# Designing a nanobody against a nucleotidyltransferase domain protein

Our target is a polymerase beta nucleotidyltransferase domain-containing protein from an unclassified Parcubacteria group organism.

Target sequence: MIKDEYIQQIKKVVEQVLGKKKVKVFLFGSATRQERFHDCGLGLVGKVSKPDVRRLQSIFEESVLPYKVDVVDFNQVSAVFKQNVFKQPIIWIKR

Starting nanobody, numbered sequentially: QVQLVQSGGGLVQAGGSLRLSCAASVRDIHFLGMGWYRQAPGKQRELVADIALSGDTNYADSGKGRFTISRDNAKNTVYLQMNRLKPEDTAVYYCHATRLGRGLEEAWGQGTQVTVSS

Folding the sequences together gives this model.
Amino acid sequence: MIKDEYIQQIKKVVEQVLGKKKVKVFLFGSATRQERFHDCGLGLVGKVSKPDVRRLQSIFEESVLPYKVDVVDFNQVSAVFKQNVFKQPIIWIKR
Amino acid sequence: QVQLVQSGGGLVQAGGSLRLSCAASVRDIHFLGMGWYRQAPGKQRELVADIALSGDTNYADSGKGRFTISRDNAKNTVYLQMNRLKPEDTAVYYCHATRLGRGLEEAWGQGTQVTVSS
């Protein structure tokens, strides 16, 4: 399960990029469930813009976090994918 | 080690204007928040203004309505336009930025003197 210090770092990045925009953000995938994981999903819902997705992805790719952060626009995924993600634990970053 | 290099400042008469600039020493670094602090003789360093990557701004009351912060994200540069300057604005102004490296990291500029004469 992802450590709180990394959650706080992710929260800071999200706040700086998205600010007051009406976008909700959550962590999903094995990072929320498993002791060992390599990837962390960062899901965005609401008024998501492509430039913001690219900015978030670029910042996380440039960082030295111990795992890969994949930024996902949930407006662009299938209904089945959403259902599968929301059947599992998520960690809210920005409501 | 990323350094912030400041320019601008100097002596100006009350009612005048100055524009402060601050840029990173390298261009391929992404900063999160950027901003300006100031410290007058005998006083604590205080926030003047900051600006997020989103463009959201925050101003201290002392400069609200007179100061404007902006940033150029492509150049890693932050600006402070100071209008209607007062002698009370006399201070050393410091630029500040944060980034995500191994964790959240801070960088400070060298400081620039602003002196407003009556």

Every structure and outcome here is a computer prediction, and none is a laboratory measurement.

## 1. Positions 54 and 100

We begin with two nanobody mutations, S to Y at position 54 and L to I at position 100. In CDR2, S54 shares a backbone hydrogen bond with target Q16. In CDR3, L100 rests against target Q9, V13, F60, S63 and L65.

Relative to the starting design, this pair is likely very detrimental to binding. No reliable bound structure emerges. Isoleucine branches closer to the backbone and may fit that largely hydrophobic patch poorly, but either mutation could be responsible.

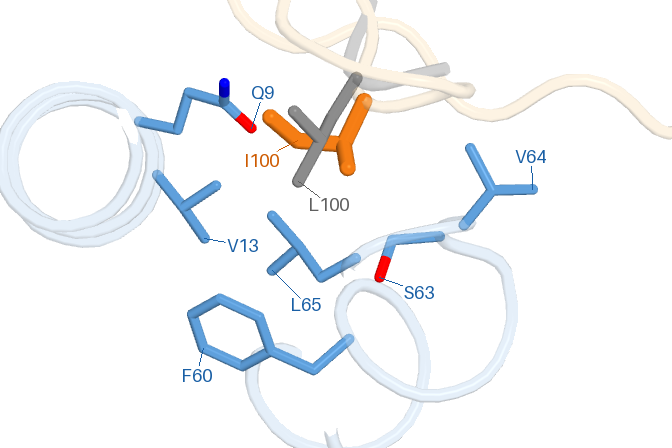
L to I at position 100 beside target V13, F60 and L65, with the old side chain gray, the new one orange and target residues blue. Dashes in these pictures mark polar contacts in a single prediction; the text goes by what most predictions agree on, which may be fewer bonds.

## 2. Position 53

Back on the starting design, take L to G at position 53. This CDR2 leucine lies against target Q16 and V17, and its backbone hydrogen-bonds to Q16.

The predicted effect on binding: a large impairment. The model cannot place the variant confidently. Glycine probably gives up the packing and loosens the backbone that holds Q16.

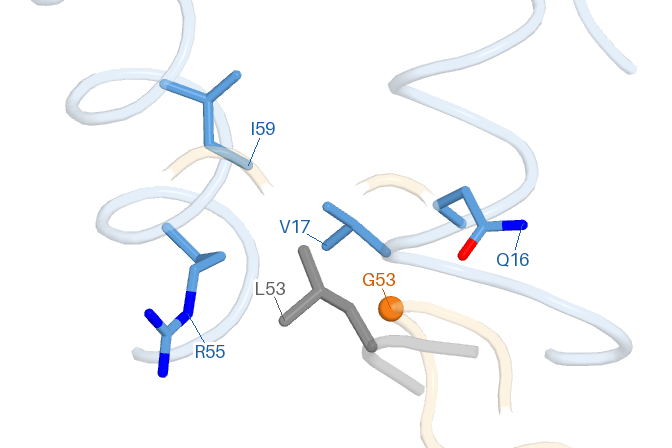
L to G at position 53, overlaid on the earlier design's pose, near target Q16 and V17.

## 3. Positions 32 and 33

In CDR1, we try L to P at position 32 with G to L at position 33. L32 contacts target V13, Q16 and I59, while the backbone of G33 hydrogen-bonds to Q16.

For binding, the pair is predicted to be very harmful, and it leaves no dependable pose. Proline could distort the backbone, or leucine could crowd Q16. We can't separate the two.

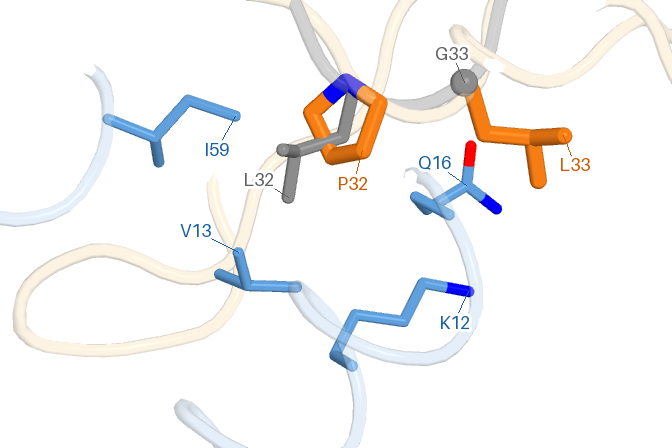
L to P at position 32 and G to L at position 33, overlaid on the earlier design's pose, near target V13, Q16 and I59.

## 4. Position 56

Now consider D to L at position 56, where the CDR2 aspartate hydrogen-bonds to the backbone of target K20.

This mutation is likely neutral for binding, and we keep the starting design. Leucine leans on K20 instead, and nanobody H30 adds a backbone hydrogen bond to target E62. The aspartate's bond appears replaceable.

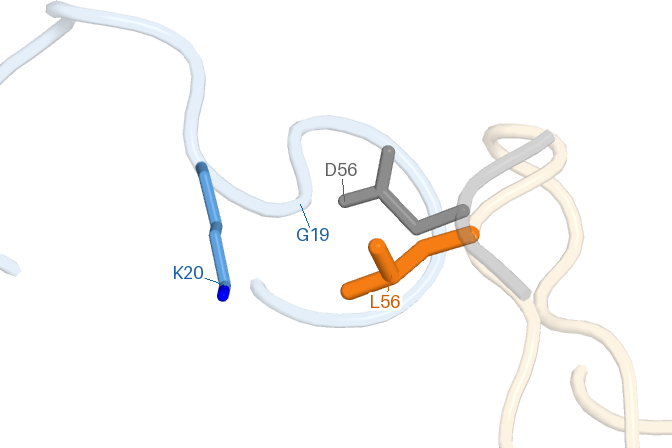
D to L at position 56 beside target G19 and K20.

## 5. Positions 54 and 102

This variant pairs S to L at position 54 with R to T at position 102. S54 has its backbone bond to target Q16, and R102 in CDR3 lies against target V64.

The expected effect on binding: a severe impairment, with no trustworthy pose. Leucine may suit the CDR2 loop poorly, or threonine may be too short to cover V64.

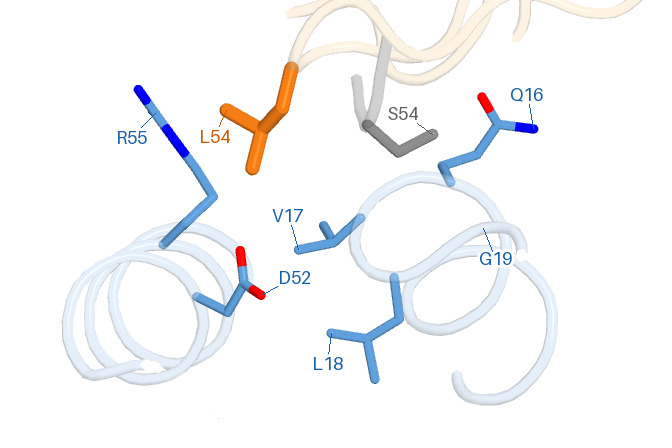
S to L at position 54 near target Q16, V17, L18 and G19.

## 6. Position 52

Here is A to G at position 52, where the alanine's methyl group sits against target Q16.

For binding, this is predicted to be harmful, so the starting design stands. The placement becomes uncertain. Even a methyl group may matter here, by supporting Q16 or steadying CDR2.

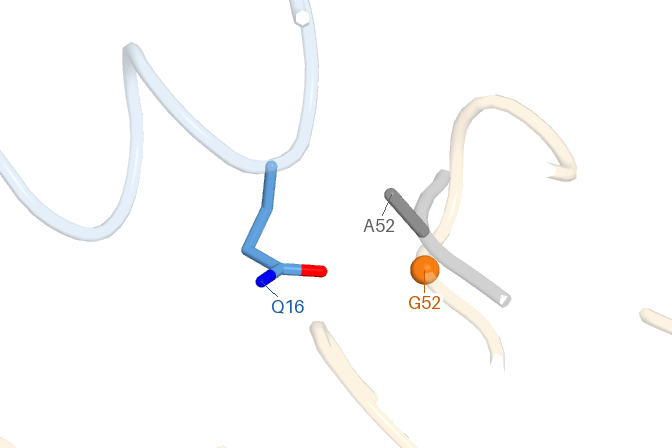
A to G at position 52 beside target Q16.

## 7. Position 28

We turn to D to T at position 28. This CDR1 aspartate only grazes target E62.

The mutation is likely beneficial for binding, and the variant becomes the best design so far. Threonine stays just as peripheral, while nanobody H30 gains a backbone hydrogen bond to E62. That bond also appears in variant 4 without a benefit, so removing a negative charge near the glutamate may be the better explanation.

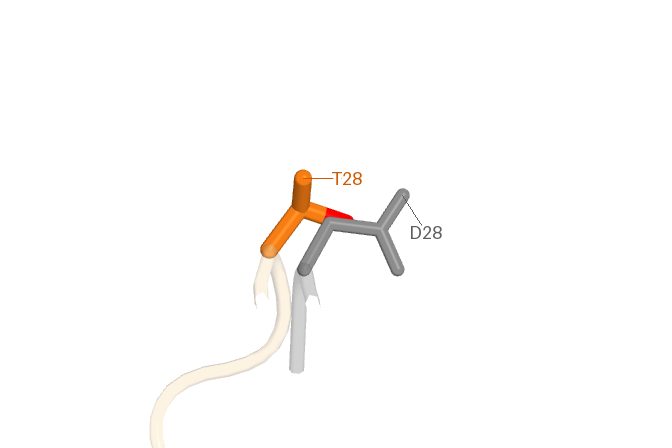
D to T at position 28, with no target residue close enough to be drawn.

## 8. Position 101

With T28 in place, we make G to R at position 101. The glycine's backbone hydrogen-bonds to the backbone of target V64.

The effect on binding: a probable improvement, which we carry forward. Arginine keeps the same bond, so the contacts don't explain the gain. Perhaps replacing glycine steadies CDR3.

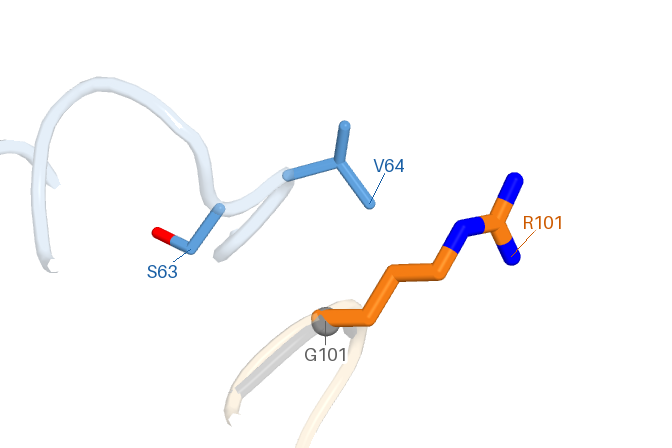
G to R at position 101 beside target S63 and V64.

## 9. Positions 29 and 33

To that design we add I to Y at position 29 and G to T at position 33. I29 just brushes target E62, and G33 binds target Q16 through its backbone.

For binding, the pair is predicted to be beneficial, and both mutations join the best design so far. Y29 remains at the fringe. T33 keeps the backbone bond and adds side-chain hydrogen bonds to target K12 and Q16. Nanobody H30 gains packing on target R55, while nanobody L32 loses target V13 and I59.

A small hydroxyl-bearing side chain plausibly suits these polar neighbors in a way the leucine of variant 3 cannot. Still, we can't credit threonine alone.

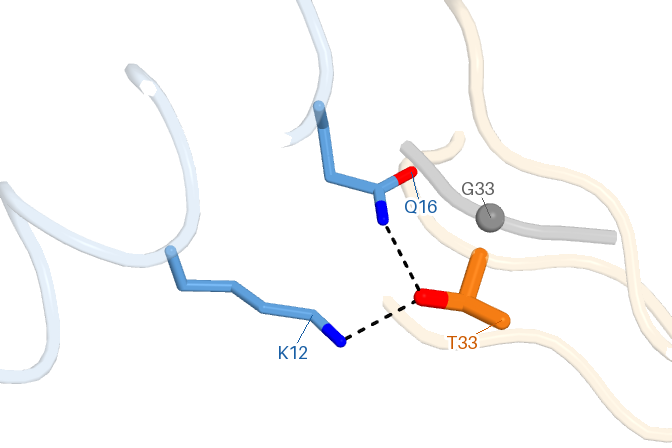
G to T at position 33 beside target K12 and Q16.

## 10. Position 52

Next comes A to P at position 52. In the current design, the alanine touches target Q16 only lightly.

Relative to the best design so far, proline is likely very detrimental to binding. It also makes little contact with Q16, but nanobody T33 loses its hydrogen bond to target K12. The rigid ring may disturb how CDR2 sits against CDR1.

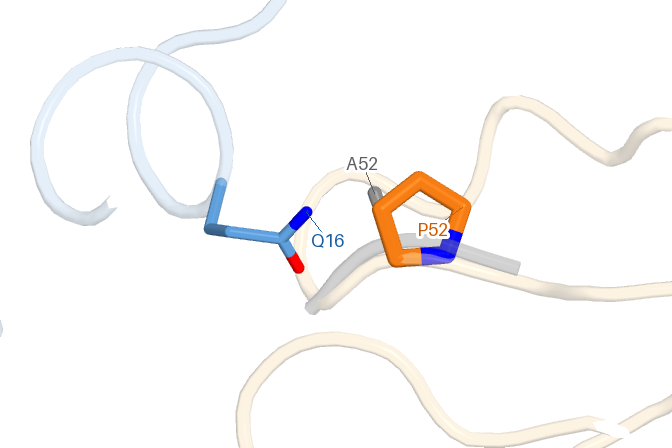
A to P at position 52 beside target Q16.

## 11. Position 29

Keeping A52, we try Y to K at position 29, where tyrosine has only glancing contact with target E62.

The effect on binding: a probable impairment, so tyrosine stays. The backbone of K29 hydrogen-bonds to E62. Nanobody H30 now packs against and hydrogen-bonds to target S58, but gives up its side-chain bond to E62. That trade may be the cost, even though a positive charge near glutamate looks attractive.

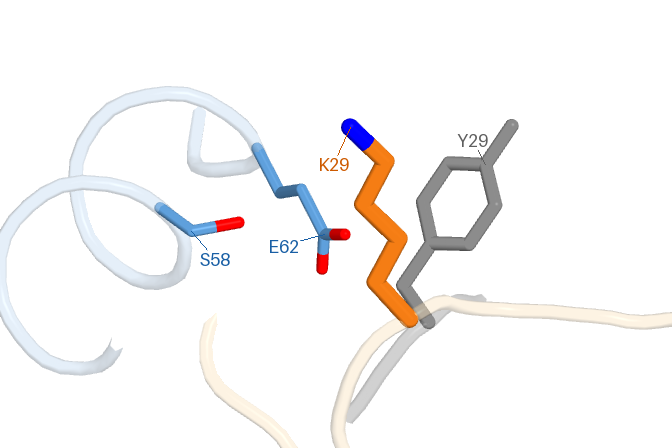
Y to K at position 29 near target S58 and E62.

## 12. Positions 29 and 54

This variant combines Y to M at position 29 with S to L at position 54. Y29 skims target E62, and S54 bonds to the backbone of target Q16.

For binding, the combination is predicted to be very harmful. M29 stays marginal, while L54 swaps the backbone bond for packing on target V17 and L18. Nanobody L53 gains V17, but it and nanobody H30 lose target R55, and nanobody T33 loses its bond to target K12. The new hydrophobic contacts may pull the interface out of alignment, though methionine could share the blame.

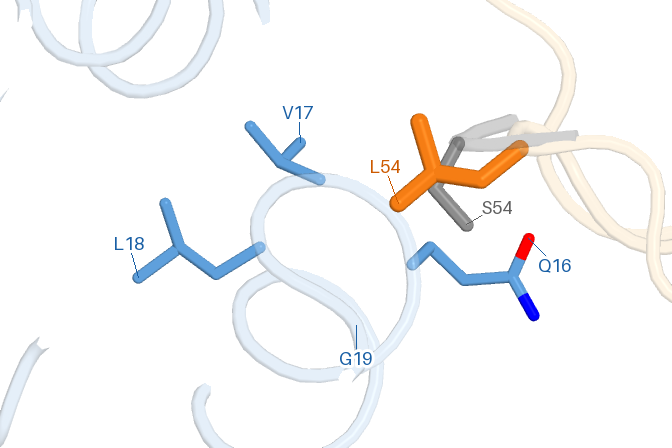
S to L at position 54 beside target Q16, V17 and L18.

## 13. Position 52

Now take A to K at position 52, replacing the alanine that lightly touches target Q16.

Lysine is likely very detrimental to binding compared with the best design so far. It packs against Q16, but nanobody T33 loses its bond to target K12, and nanobody L104 leaves target Q9. Alongside glycine and proline, this suggests a spot that needs a small side chain and a backbone neither loosened nor locked.

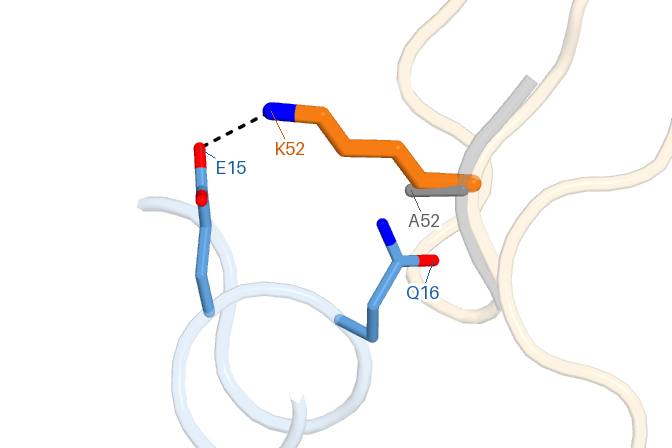
A to K at position 52 near target E15 and Q16.

## 14. Positions 54 and 104

Here we make S to N at position 54 and L to E at position 104. S54 holds the backbone of target Q16, and L104 in CDR3 lies against target Q9 and K12.

The predicted effect on binding: a large impairment, without a convincing pose. Glutamate could in principle pair with K12, but it sacrifices leucine's nonpolar surface. Asparagine is equally suspect, since every variant replacing S54 fares badly.

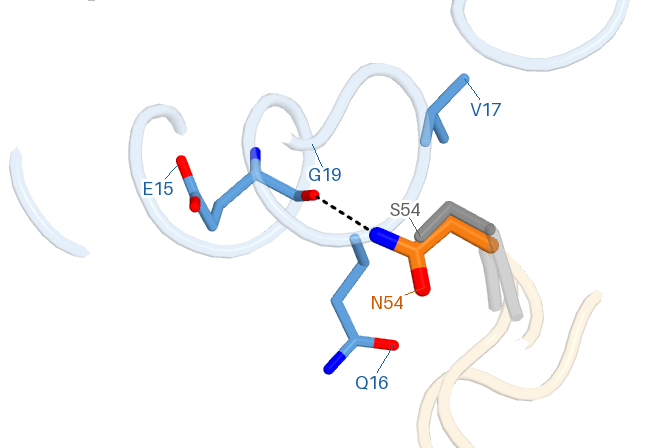
S to N at position 54 near target E15, Q16, V17 and G19.

## 15. Position 100

Consider Y in place of the leucine, that is, L to Y at position 100. L100 now nestles among target Q9, V13, I59, F60, S63 and L65.

For binding, this mutation is expected to be very harmful, and the model finds no secure placement. Since it comes alone, we can blame this position. The pocket probably fits leucine's shape too closely to take an aromatic ring.

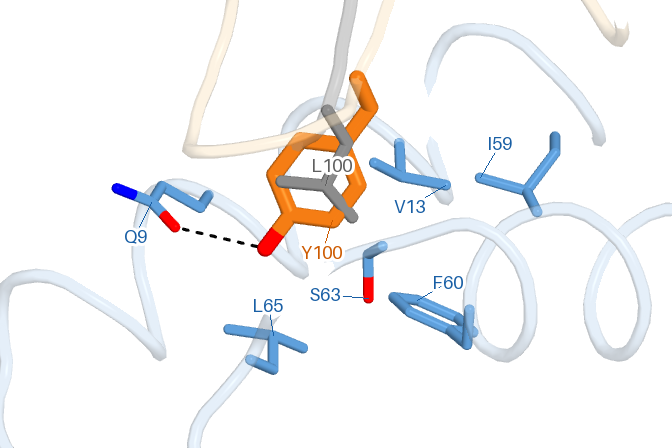
L to Y at position 100 among target Q9, V13, I59, F60, S63 and L65.

## 16. Positions 100 and 104

We try L to F at position 100 with L to Y at position 104. L100 fills the pocket around target V13 and F60, while L104 covers target Q9 and K12.

Relative to the best design so far, the pair is likely very detrimental to binding, and no reliable complex emerges. Phenylalanine lacks tyrosine's hydroxyl, so the result is consistent with a problem of shape at 100, although Y104 may contribute.

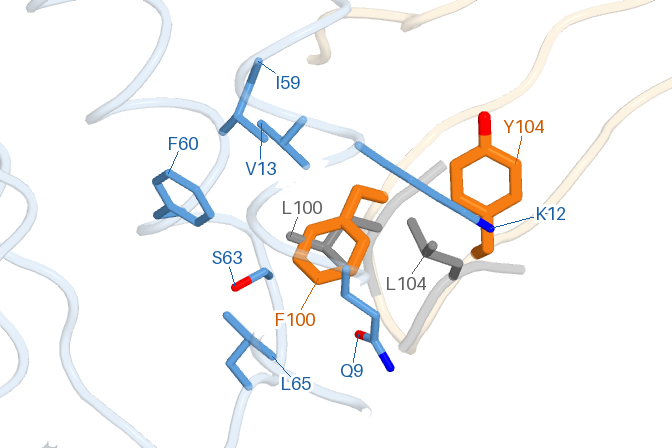
L to F at position 100 and L to Y at position 104 near target Q9, K12, V13 and F60.

## What this target wants from a binder

The best design overall is variant 9, carrying T28, Y29, T33 and R101. It is predicted to bind far better than the starting design, with moderate confidence in the modelled interface.

Final sequence: QVQLVQSGGGLVQAGGSLRLSCAASVRTYHFLTMGWYRQAPGKQRELVADIALSGDTNYADSGKGRFTISRDNAKNTVYLQMNRLKPEDTAVYYCHATRLRRGLEEAWGQGTQVTVSS

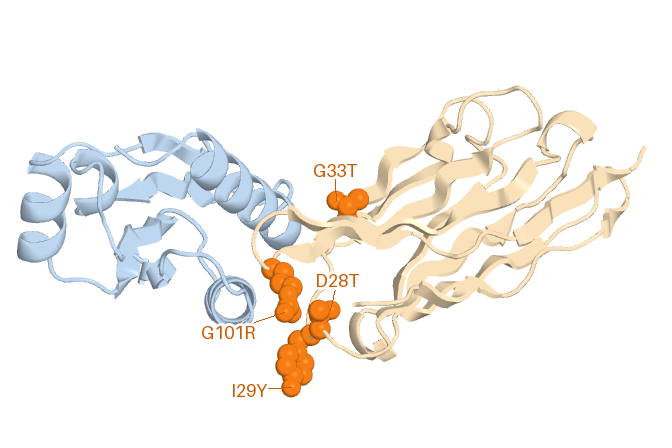
The final complex, with the target pale blue, the nanobody pale orange and side chains that differ from the start as orange spheres.

The predictions favor a nanobody that surrounds target Q16, with packing from L32 and L53 and hydrogen bonds from T33 and the backbones of L53 and S54. They favor alanine at 52 and a small polar side chain at 33 that also reaches target K12. Serine looks safest at 54, although its replacements always come with another mutation.

In CDR3, the predictions favor leucine at 100, in the pocket formed by target V13, I59, F60 and L65. Arginine is preferred to glycine at 101, whose backbone bonds to target V64 and L65. Nanobody R102 and L104 cover target V64 and the Q9 and K12 pair, respectively, though neither is tested alone.

Near target E62, the predictions favor keeping the hydrogen bonds of nanobody H30, with neutral threonine at 28 and tyrosine rather than lysine at 29. Position 56 appears tolerant. They argue against glycine at 52 or 53, proline or lysine at 52, aromatic rings at 100, and new contacts gained at the expense of the existing hydrogen bonds around target K12 and Q16.